Target, a metal-binding protein: MSIKRNIAVLAMLFSVSVSATDVEEQQLTVLKDPNCGCCEKWLQALPDSFSVSVQHPNNLTQRKRDSGISAEVQSCHTAISSNGYVFEGHVPPTLVSHYLAGKKSENGIGLTVPGMPVGSVGMEMGTRFQPYTVYEIKKDGSITPYKQIASLEQQQALSNGGL

Starting design, a 73-residue minibinder: GYPYYYYNDYSYAAFGFYDDDDEYLFEMLMEQFAPDPEEARRFFREQRARGVSPREAMMRFMRLLAERRARQQ

Modelled complex:
Amino acid sequence: MSIKRNIAVLAMLFSVSVSATDVEEQQLTVLKDPNCGCCEKWLQALPDSFSVSVQHPNNLTQRKRDSGISAEVQSCHTAISSNGYVFEGHVPPTLVSHYLAGKKSENGIGLTVPGMPVGSVGMEMGTRFQPYTVYEIKKDGSITPYKQIASLEQQQALSNGGL
Amino acid sequence: GYPYYYYNDYSYAAFGFYDDDDEYLFEMLMEQFAPDPEEARRFFREQRARGVSPREAMMRFMRLLAERRARQQ
């Protein structure tokens, strides 16, 4: 019988129960223009828990459309998770993690921050801040509000559980 | 040649949410995409001296960059 292997199962329970799935690196493929400075700043703001692979496709706008990101909600870069969720533009990294780990709406395919709002992550310009909305993107290309970011202070507090 | 929407999509999708009057912002945005920030600043200043709006100055520069990429292929 497997009673003696319960010690090995007990050891696996220690490794499975707490840390394995939630502390593994989050894998992102990032599509960007090679000369995009704000895209690079966003990449540098990602915590070390993200594993990033960068690509510079010649047909970036079309790749975004093929991923379900309509032209009206596009930004300078697209991050794609290993299981196919998309994160368009300057989405706060804490919200990327939250979306990947959390419950998504029916037909949700990812998040977008349209444009490049001043003060968003990677777009810091001193104390200047343009309030913005993070939207969830649906399979049909429509968007719905996900999180409104009204100030730099609120954005910074996202990593402290201000979700 | 290149599809016209390539130029329009890049220009409007990335920059369409800004106030036309924010000169500082549009100059900063041009520098974000410029391989040579000094060229971007000079180009912006020249356009502004001709009365071209901040948004249109940026759009002209992005068009110039897109044309250069097309010739390098």
């Amino acid at each position: 019988m497997s009673i003696k292997r319960n010690i090995a199962v007990l050891a696996m329970l220690f490794s499975v129960s707490v840390s394995a799935t939630d502390v593994e690196e989050q894998q992102l493929t990032v599509l960007k223009d090679p000369n995009c400075g704000c895209c690079e700043k966003w990449l540098q703001a990602l915590p070390d828990s993200f594993s990033v692979s960068v690509q510079h496709p010649n047909n970036l706008t079309q790749r975004k459309r093929d991923s379900g990101i309509s032209a009206e909600v596009q930004s300078c870069h697209t991050a794609i998770s290993s299981n196919g969720y998309v994160f368009e533009g300057h989405v706060p990294p804490t919200l990327v993690s939250h979306y990947l780990a959390g419950k998504k709406s029916e037909n949700g395919i990812g998040l977008t921050v349209p444009g490049m709002p001043v003060g968003s992550v990677g777009m810091e310009m001193g104390t200047r801040f343009q309030p913005y909305t993070v939207y969830e993107i649906k399979k049909d290309g429509s968007i719905t509000p996900y999180k409104q970011i009204a100030s730099l202070e609120q954005q910074q507090a996202l990593s402290n559980g201000g979700l | 040649g290149y599809p016209y929407y390539y130029y329009n999509d890049y220009s409007y999708a990335a920059f369409g949410f800004y106030d036309d009057d924010d000169e500082y912002l549009f100059e900063m945005l041009m520098e974000q995409f410029a391989p040579d920030p000094e060229e971007a600043r000079r180009f912006f200043r020249e356009q502004r001296a001709r009365g071209v709006s901040p948004r249109e100055a940026m759009m002209r520069f992005m068009r110039l960059l897109a044309e250069r990429r097309a010739r390098q292929q």

The site on the target consists mostly of loops. It has a nonpolar group (Met116, Val118, Met123, Met125), the cysteines Cys36, Cys38 and Cys76, a helical stretch around Leu60 and Thr61, and charged residues including Asp33, Glu72 and Arg128.

All structures and outcomes here are a model's predictions of binding, not measurements. Each variant is made from, and compared with, the best design so far, called the incumbent. Edits always refer to the binder.

## Variant 1: D22E

D22E lowers predicted affinity. The edit lengthens an acidic loop side chain by one methylene. The model cannot place either this variant or the starting design reliably on the target, so contacts offer no explanation.

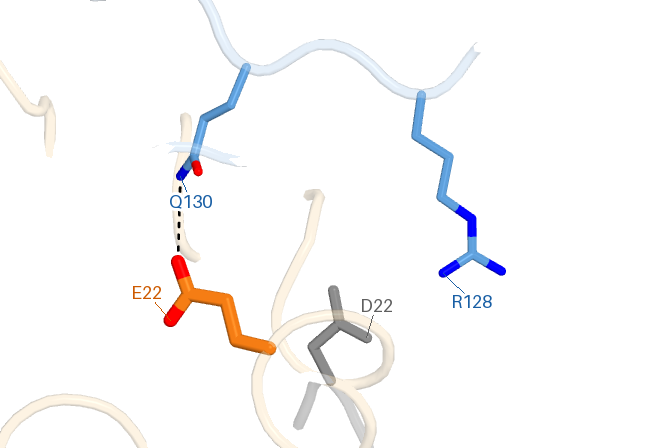
D22E with target Arg128 and Gln130, showing the old side chain in gray, the new in orange and target residues in blue. Dashes in these pictures mark polar contacts in a single prediction; the discussion ignores those that don't recur across predictions.

## Variant 2: A13H and F33L

With A13H and F33L, the design is less likely to bind, by the model. Helix 1 gains a bulkier, polar side chain and helix 2 loses an aromatic ring. The pose remains uncertain, and the two effects cannot be separated.

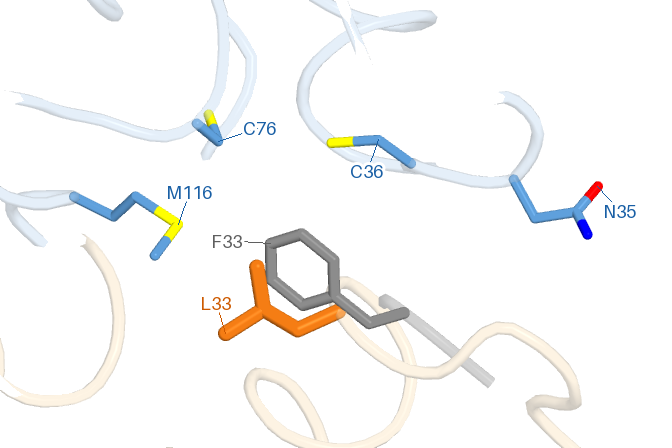
F33L with target Asn35, Cys36, Cys76 and Met116.

## Variant 3: L25Q

L25Q decreases predicted affinity. An amide replaces a nonpolar side chain in helix 2. Lost hydrophobic surface may be the cost, though there is no dependable pose to check this against.

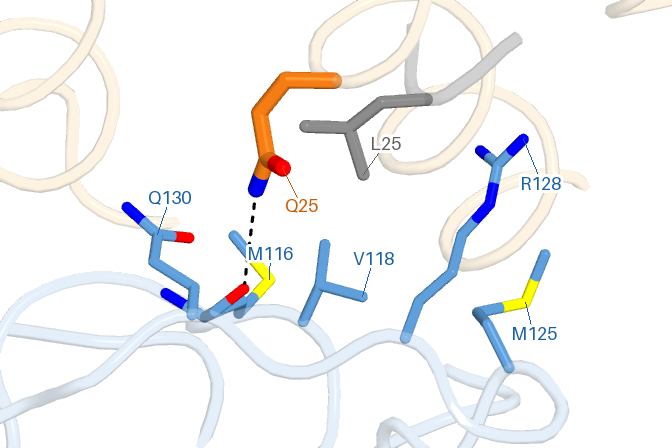
L25Q with target residues including Met116, Val118 and Met125.

## Variant 4: Q32L

For Q32L, predicted affinity is lower. This is the reverse exchange, amide to leucine, farther along helix 2. The binder's placement is still unresolved, leaving the cause open.

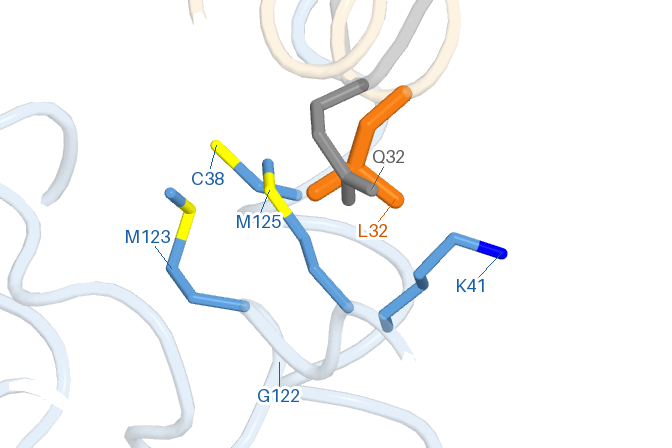
Q32L with target Cys38, Lys41, Met123 and Met125, the old binder overlaid on the new pose.

## Variant 5: F17D and Q32V

Together, F17D and Q32V make the design less likely to bind, by the model. A loop aromatic becomes an acid, and helix 2 takes a β-branched residue, which helices generally disfavor. Either could matter, but no reliable contacts are available.

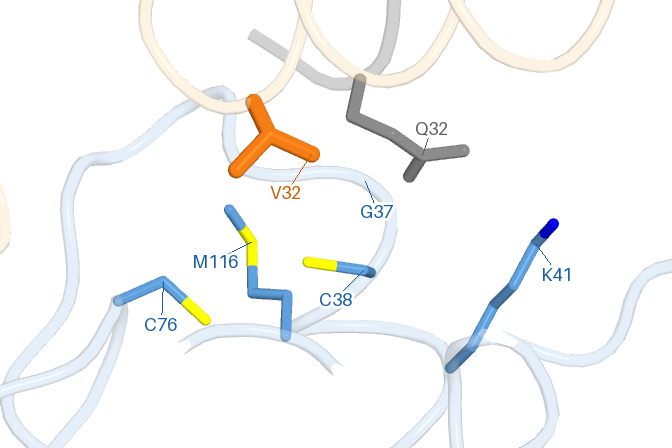
Q32V with target residues including Gly37, Cys38 and Lys41.

## Variant 6: L25E

L25E gives lower predicted affinity, again without a settled pose. Both polar replacements for binder Leu25 fare worse, which suggests that this position prefers a nonpolar side chain.

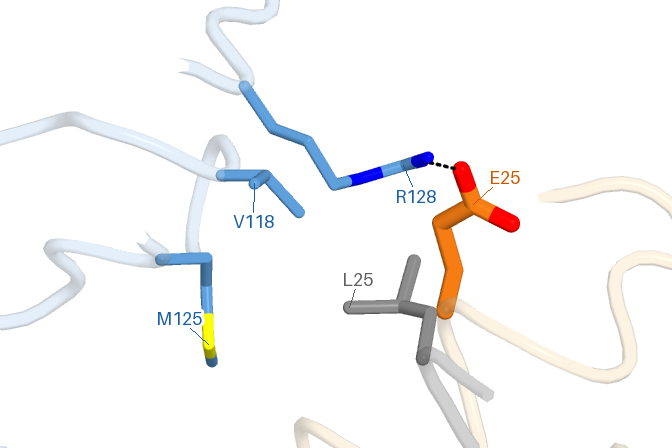
L25E with target Val118, Met125 and Arg128.

## Variant 7: Y24E

With Y24E, predicted affinity increases greatly, and the variant replaces the starting design as incumbent. The model now gives the binder a definite pose. Binder Glu24, in helix 2, lies against target Met125 and forms a salt bridge with target Arg128. Glutamate plausibly suits this spot because its methylenes can meet the methionine while its carboxylate supplies a charge that tyrosine lacks.

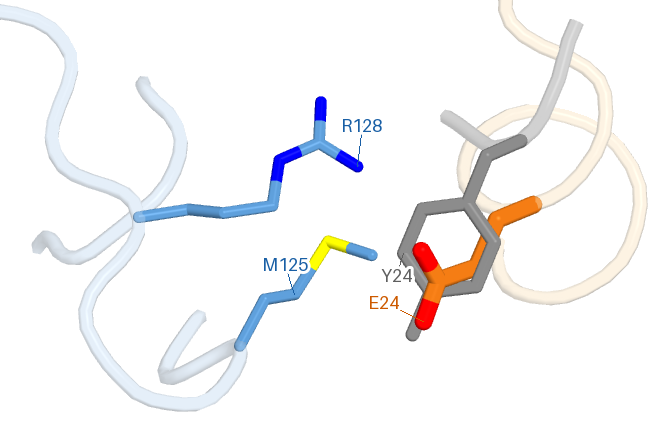
Y24E with target Met125 and Arg128.

## Variant 8: D22E

D22E, now made alongside Glu24, sharply decreases predicted affinity. In the incumbent, binder Asp22 also pairs with target Arg128. With glutamate there, the pose becomes uncertain again. The charge is unchanged and the edit is unfavorable in both backgrounds, so side-chain length probably matters in this loop.

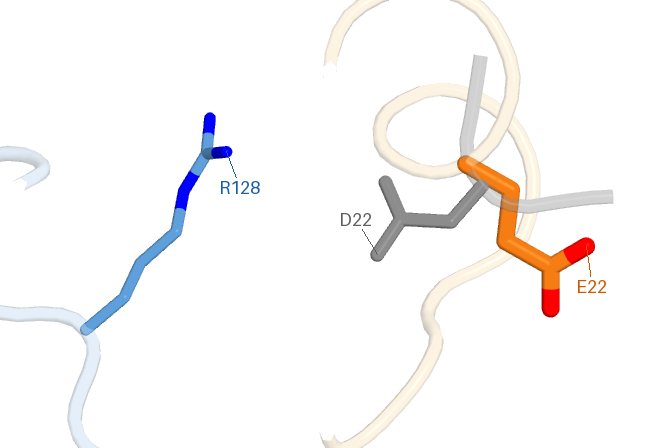
D22E with target Arg128.

## Variant 9: F15N

F15N leaves predicted affinity about the same, and the incumbent stays. Binder Phe15, in a loop, rests on target Met116. Asparagine instead hydrogen-bonds to the backbone of target Ala71 and Gln74 and touches Glu72.

The pose shifts: binder Tyr12 gains target Gln74 and Ser75, binder Tyr10 trades target Cys76 for a hydrogen bond to Asp33, and binder Ala13 leaves target Glu72. The gains and losses appear to cancel.

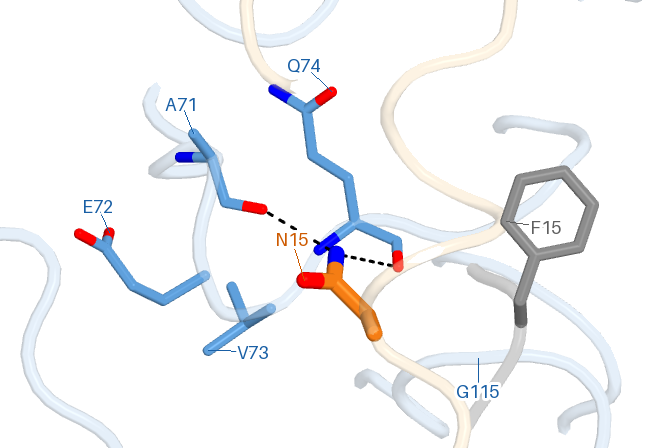
F15N with target Ala71 to Gln74 and Gly115, the old binder overlaid on the new pose.

## Variant 10: F15N and M28F

Combining F15N with M28F raises predicted affinity, and both edits enter the incumbent. Binder Asn15 makes the same contacts as in variant 9. In the shifted pose, binder Tyr12 gains target Gln74, Ser75 and Cys76, while the losses include a backbone hydrogen bond from binder Asp9 to target Thr61.

Since F15N alone is neutral, the gain points to M28F, at least alongside Asn15. The old and new side chains at this helix 2 position both contact target Met123 and Met125. A broad, rigid ring may simply fit those flexible methionines better.

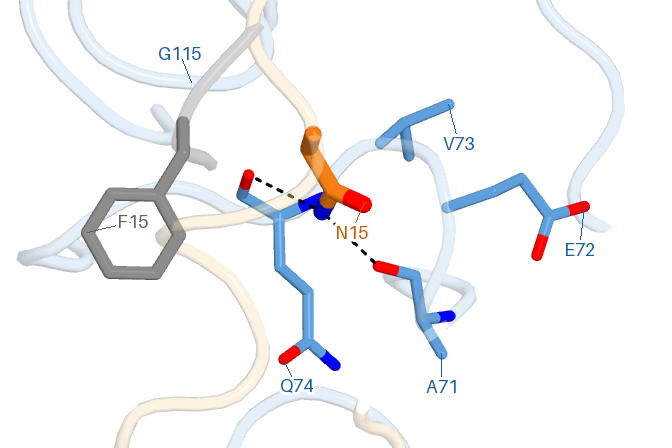
F15N with target Ala71 to Gln74 and Gly115, the old binder superposed on this variant's pose.

## Variant 11: N15H and F33E

The design carrying N15H and F33E is far less likely to bind, by the model. It takes a different pose, in which binder His15 keeps none of the asparagine's hydrogen bonds. Binder Phe33 sits against target Cys36, Cys76 and Met116, whereas glutamate retains only Cys36 and hydrogen-bonds to the backbone of target Gly37 and Cys38. A charge probably suits this sulfur-rich patch poorly, but either edit could be responsible.

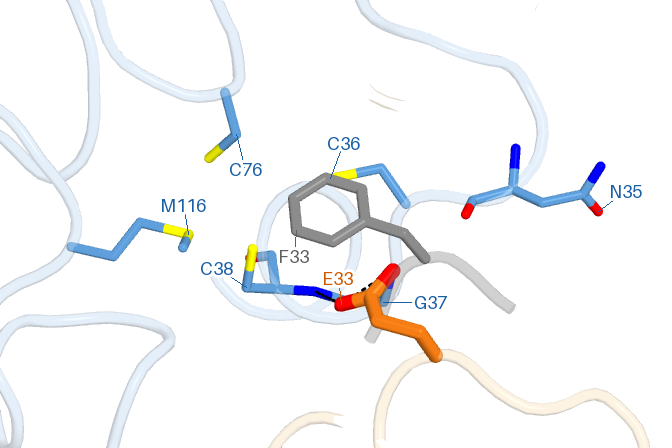
F33E with target Asn35 to Cys38, Cys76 and Met116.

## Variant 12: Y10E and Y18F

After Y10E and Y18F, predicted affinity is much lower. Binder Tyr10, in helix 1, hydrogen-bonds to target Asp33, which a glutamate would likely repel. Binder Tyr18, in a loop, lies on target Met116 and hydrogen-bonds to its backbone, presumably through the hydroxyl that phenylalanine lacks. Neither replacement holds a steady contact, and the pose shifts. Each edit's share of the loss is unknown.

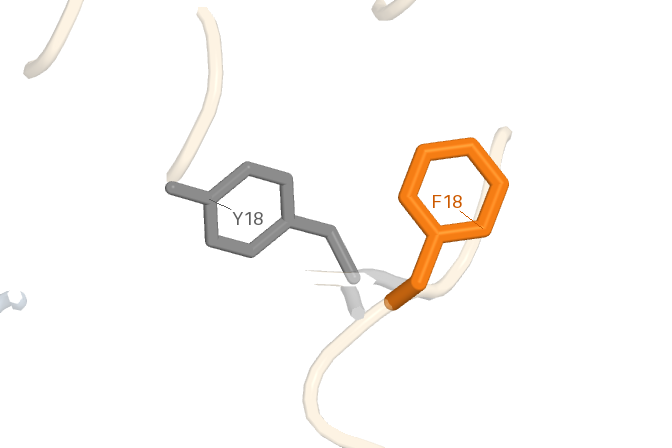
Y18F, the old binder overlaid on the new pose, with no target residue near enough to draw.

## Variant 13: N8Y

N8Y causes a large decrease in predicted affinity. Binder Asn8, in helix 1, only grazes target Thr61, while the tyrosine reaches target Met116 in a shifted pose. Binder Tyr4 and Tyr7 gain contacts, but Tyr10 loses its packing against target Asp33, and binder Tyr12 leaves target Gln74 and Ser75. The larger side chain seems to win its contact at the expense of the helix's placement.

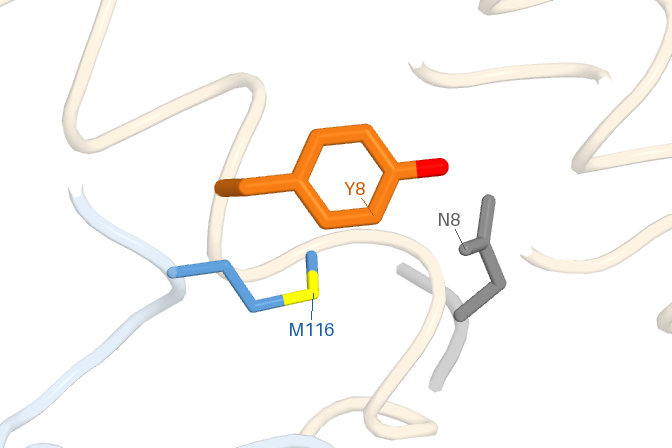
N8Y with target Met116, the old binder overlaid on the new pose.

## Variant 14: P35A

P35A makes the design much less likely to bind, by the model. Binder Pro35 touches target Asn35, but alanine finds no lasting partner and the binder docks differently. Proline's restricted backbone may also help shape the loop after helix 2.

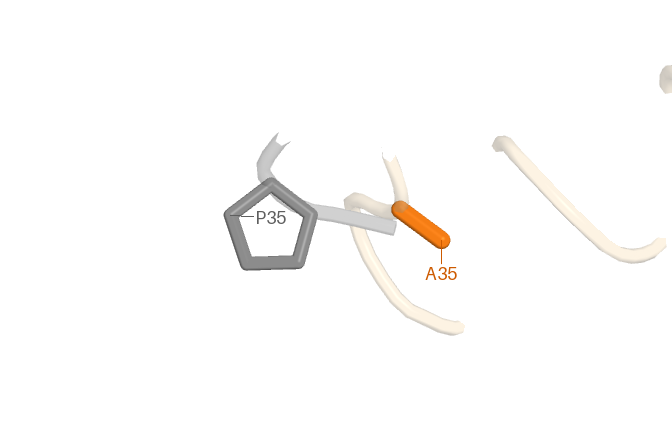
P35A, the old binder superposed on the new pose, with no target residue in drawing range.

## Variant 15: L29F and R69E

With L29F and R69E, predicted affinity decreases steeply. Binder Leu29, in helix 2, spans target Met116 and Met123, while phenylalanine keeps only Met123. Binder Arg69, in helix 4, forms a salt bridge with target Asp33 and a hydrogen bond to the backbone of target Pro57. Both vanish with the charge reversed, and the pose shifts. Repulsion, a poorly fitting ring or both could explain the result.

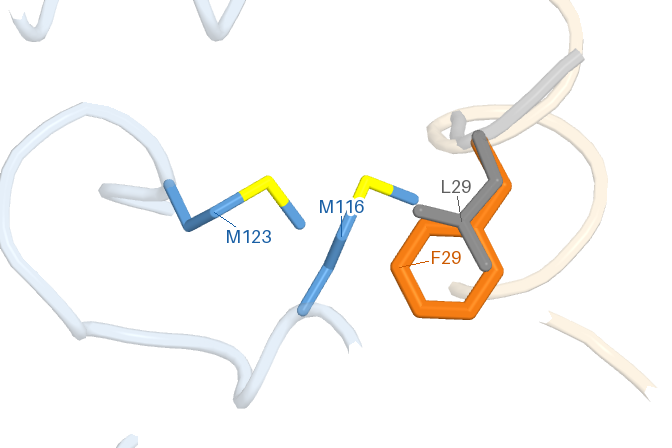
L29F with target Met116 and Met123.

## Variant 16: A13V

A13V yields higher predicted affinity and joins the incumbent. Binder Ala13, in helix 1, scarcely reaches target Met116, whereas valine packs against it. Binder Tyr12 also gains target Leu60. The modest extra nonpolar bulk likely fills a gap beside the methionine.

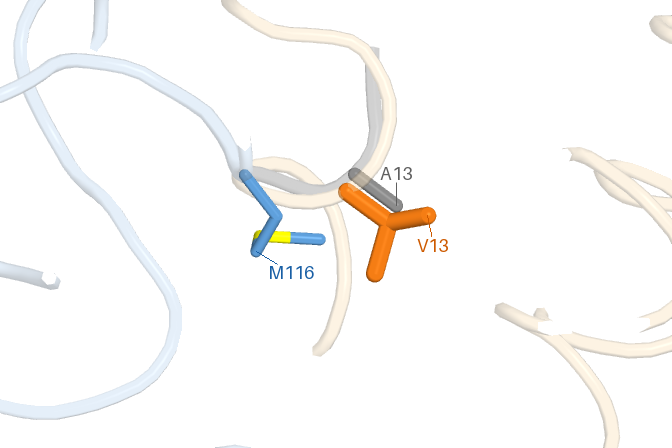
A13V with target Met116.

## Variant 17: Y6S

Under Y6S, predicted affinity is essentially unchanged, so the edit is not kept. Binder Tyr6, in helix 1, has no consistent target contact, and serine only brushes target Asn58. The position appears peripheral.

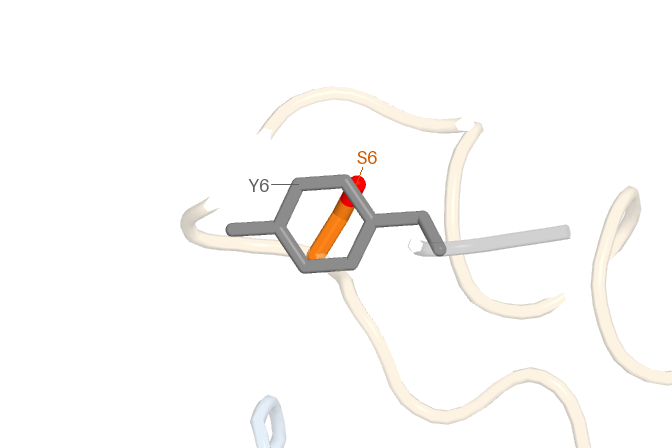
Y6S, the old binder overlaid on the new pose, with no target residue close enough to show.

## Variant 18: D9P and F33M

D9P with F33M gives far lower predicted affinity. Binder Asp9, in helix 1, rests against target Asn59 and Leu60 and hydrogen-bonds to the Thr61 side chain and the backbone of Leu60 and Thr61. Proline loses this network, only skims target Met116 and may distort the helix. Binder Met33 keeps target Met116 but loses Cys36 and Cys76. Binder Tyr10 and Tyr12 also lose packing, and neither edit can be blamed alone.

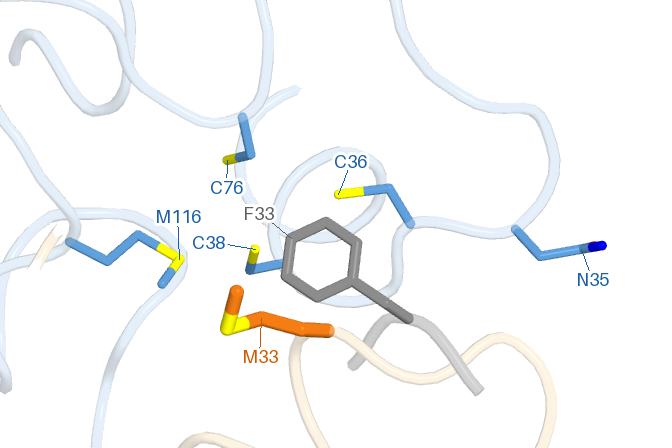
F33M with target Asn35, Cys36, Cys38, Cys76 and Met116.

## The best design and what the target favors

The best design carries A13V, F15N, Y24E and M28F, and its predicted affinity is far higher than the starting design's, with a confidently modelled interface.

Final sequence: GYPYYYYNDYSYVANGFYDDDDEELFEFLMEQFAPDPEEARRFFREQRARGVSPREAMMRFMRLLAERRARQQ

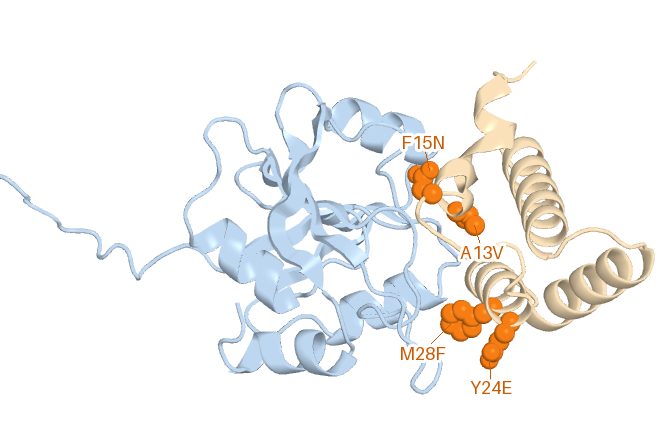
The final complex, with the target in pale blue, the binder in pale orange and side chains that differ from the start as orange spheres.

The predictions favor nonpolar cover for the target's sulfur-rich surface. Binder Val13, Tyr18, Leu29 and Phe33 gather around target Met116, with Phe33 also reaching target Cys36 and Cys76. Binder Phe28 covers target Met123 and Met125, and binder Leu25 meets target Val118.

Around that core, they favor matched charges and hydrogen bonds. Binder Asp22 and Glu24 pair with target Arg128, while binder Arg69 and Tyr10 engage target Asp33. Binder Asp9, Asn15, Tyr18 and Gln32 bond to the target's backbone, and binder Tyr12 bridges target Leu60 and Thr61 to the Gln74–Cys76 loop.

Single edits indicate that the model disfavors a longer acid at binder position 22, polar residues at 25, tyrosine at 8, leucine at 32 and alanine in place of Pro35. With less certainty, because the edits come in pairs, it also disfavors acids facing target Asp33, proline at binder position 9 and loss of the aromatic ring at binder position 33.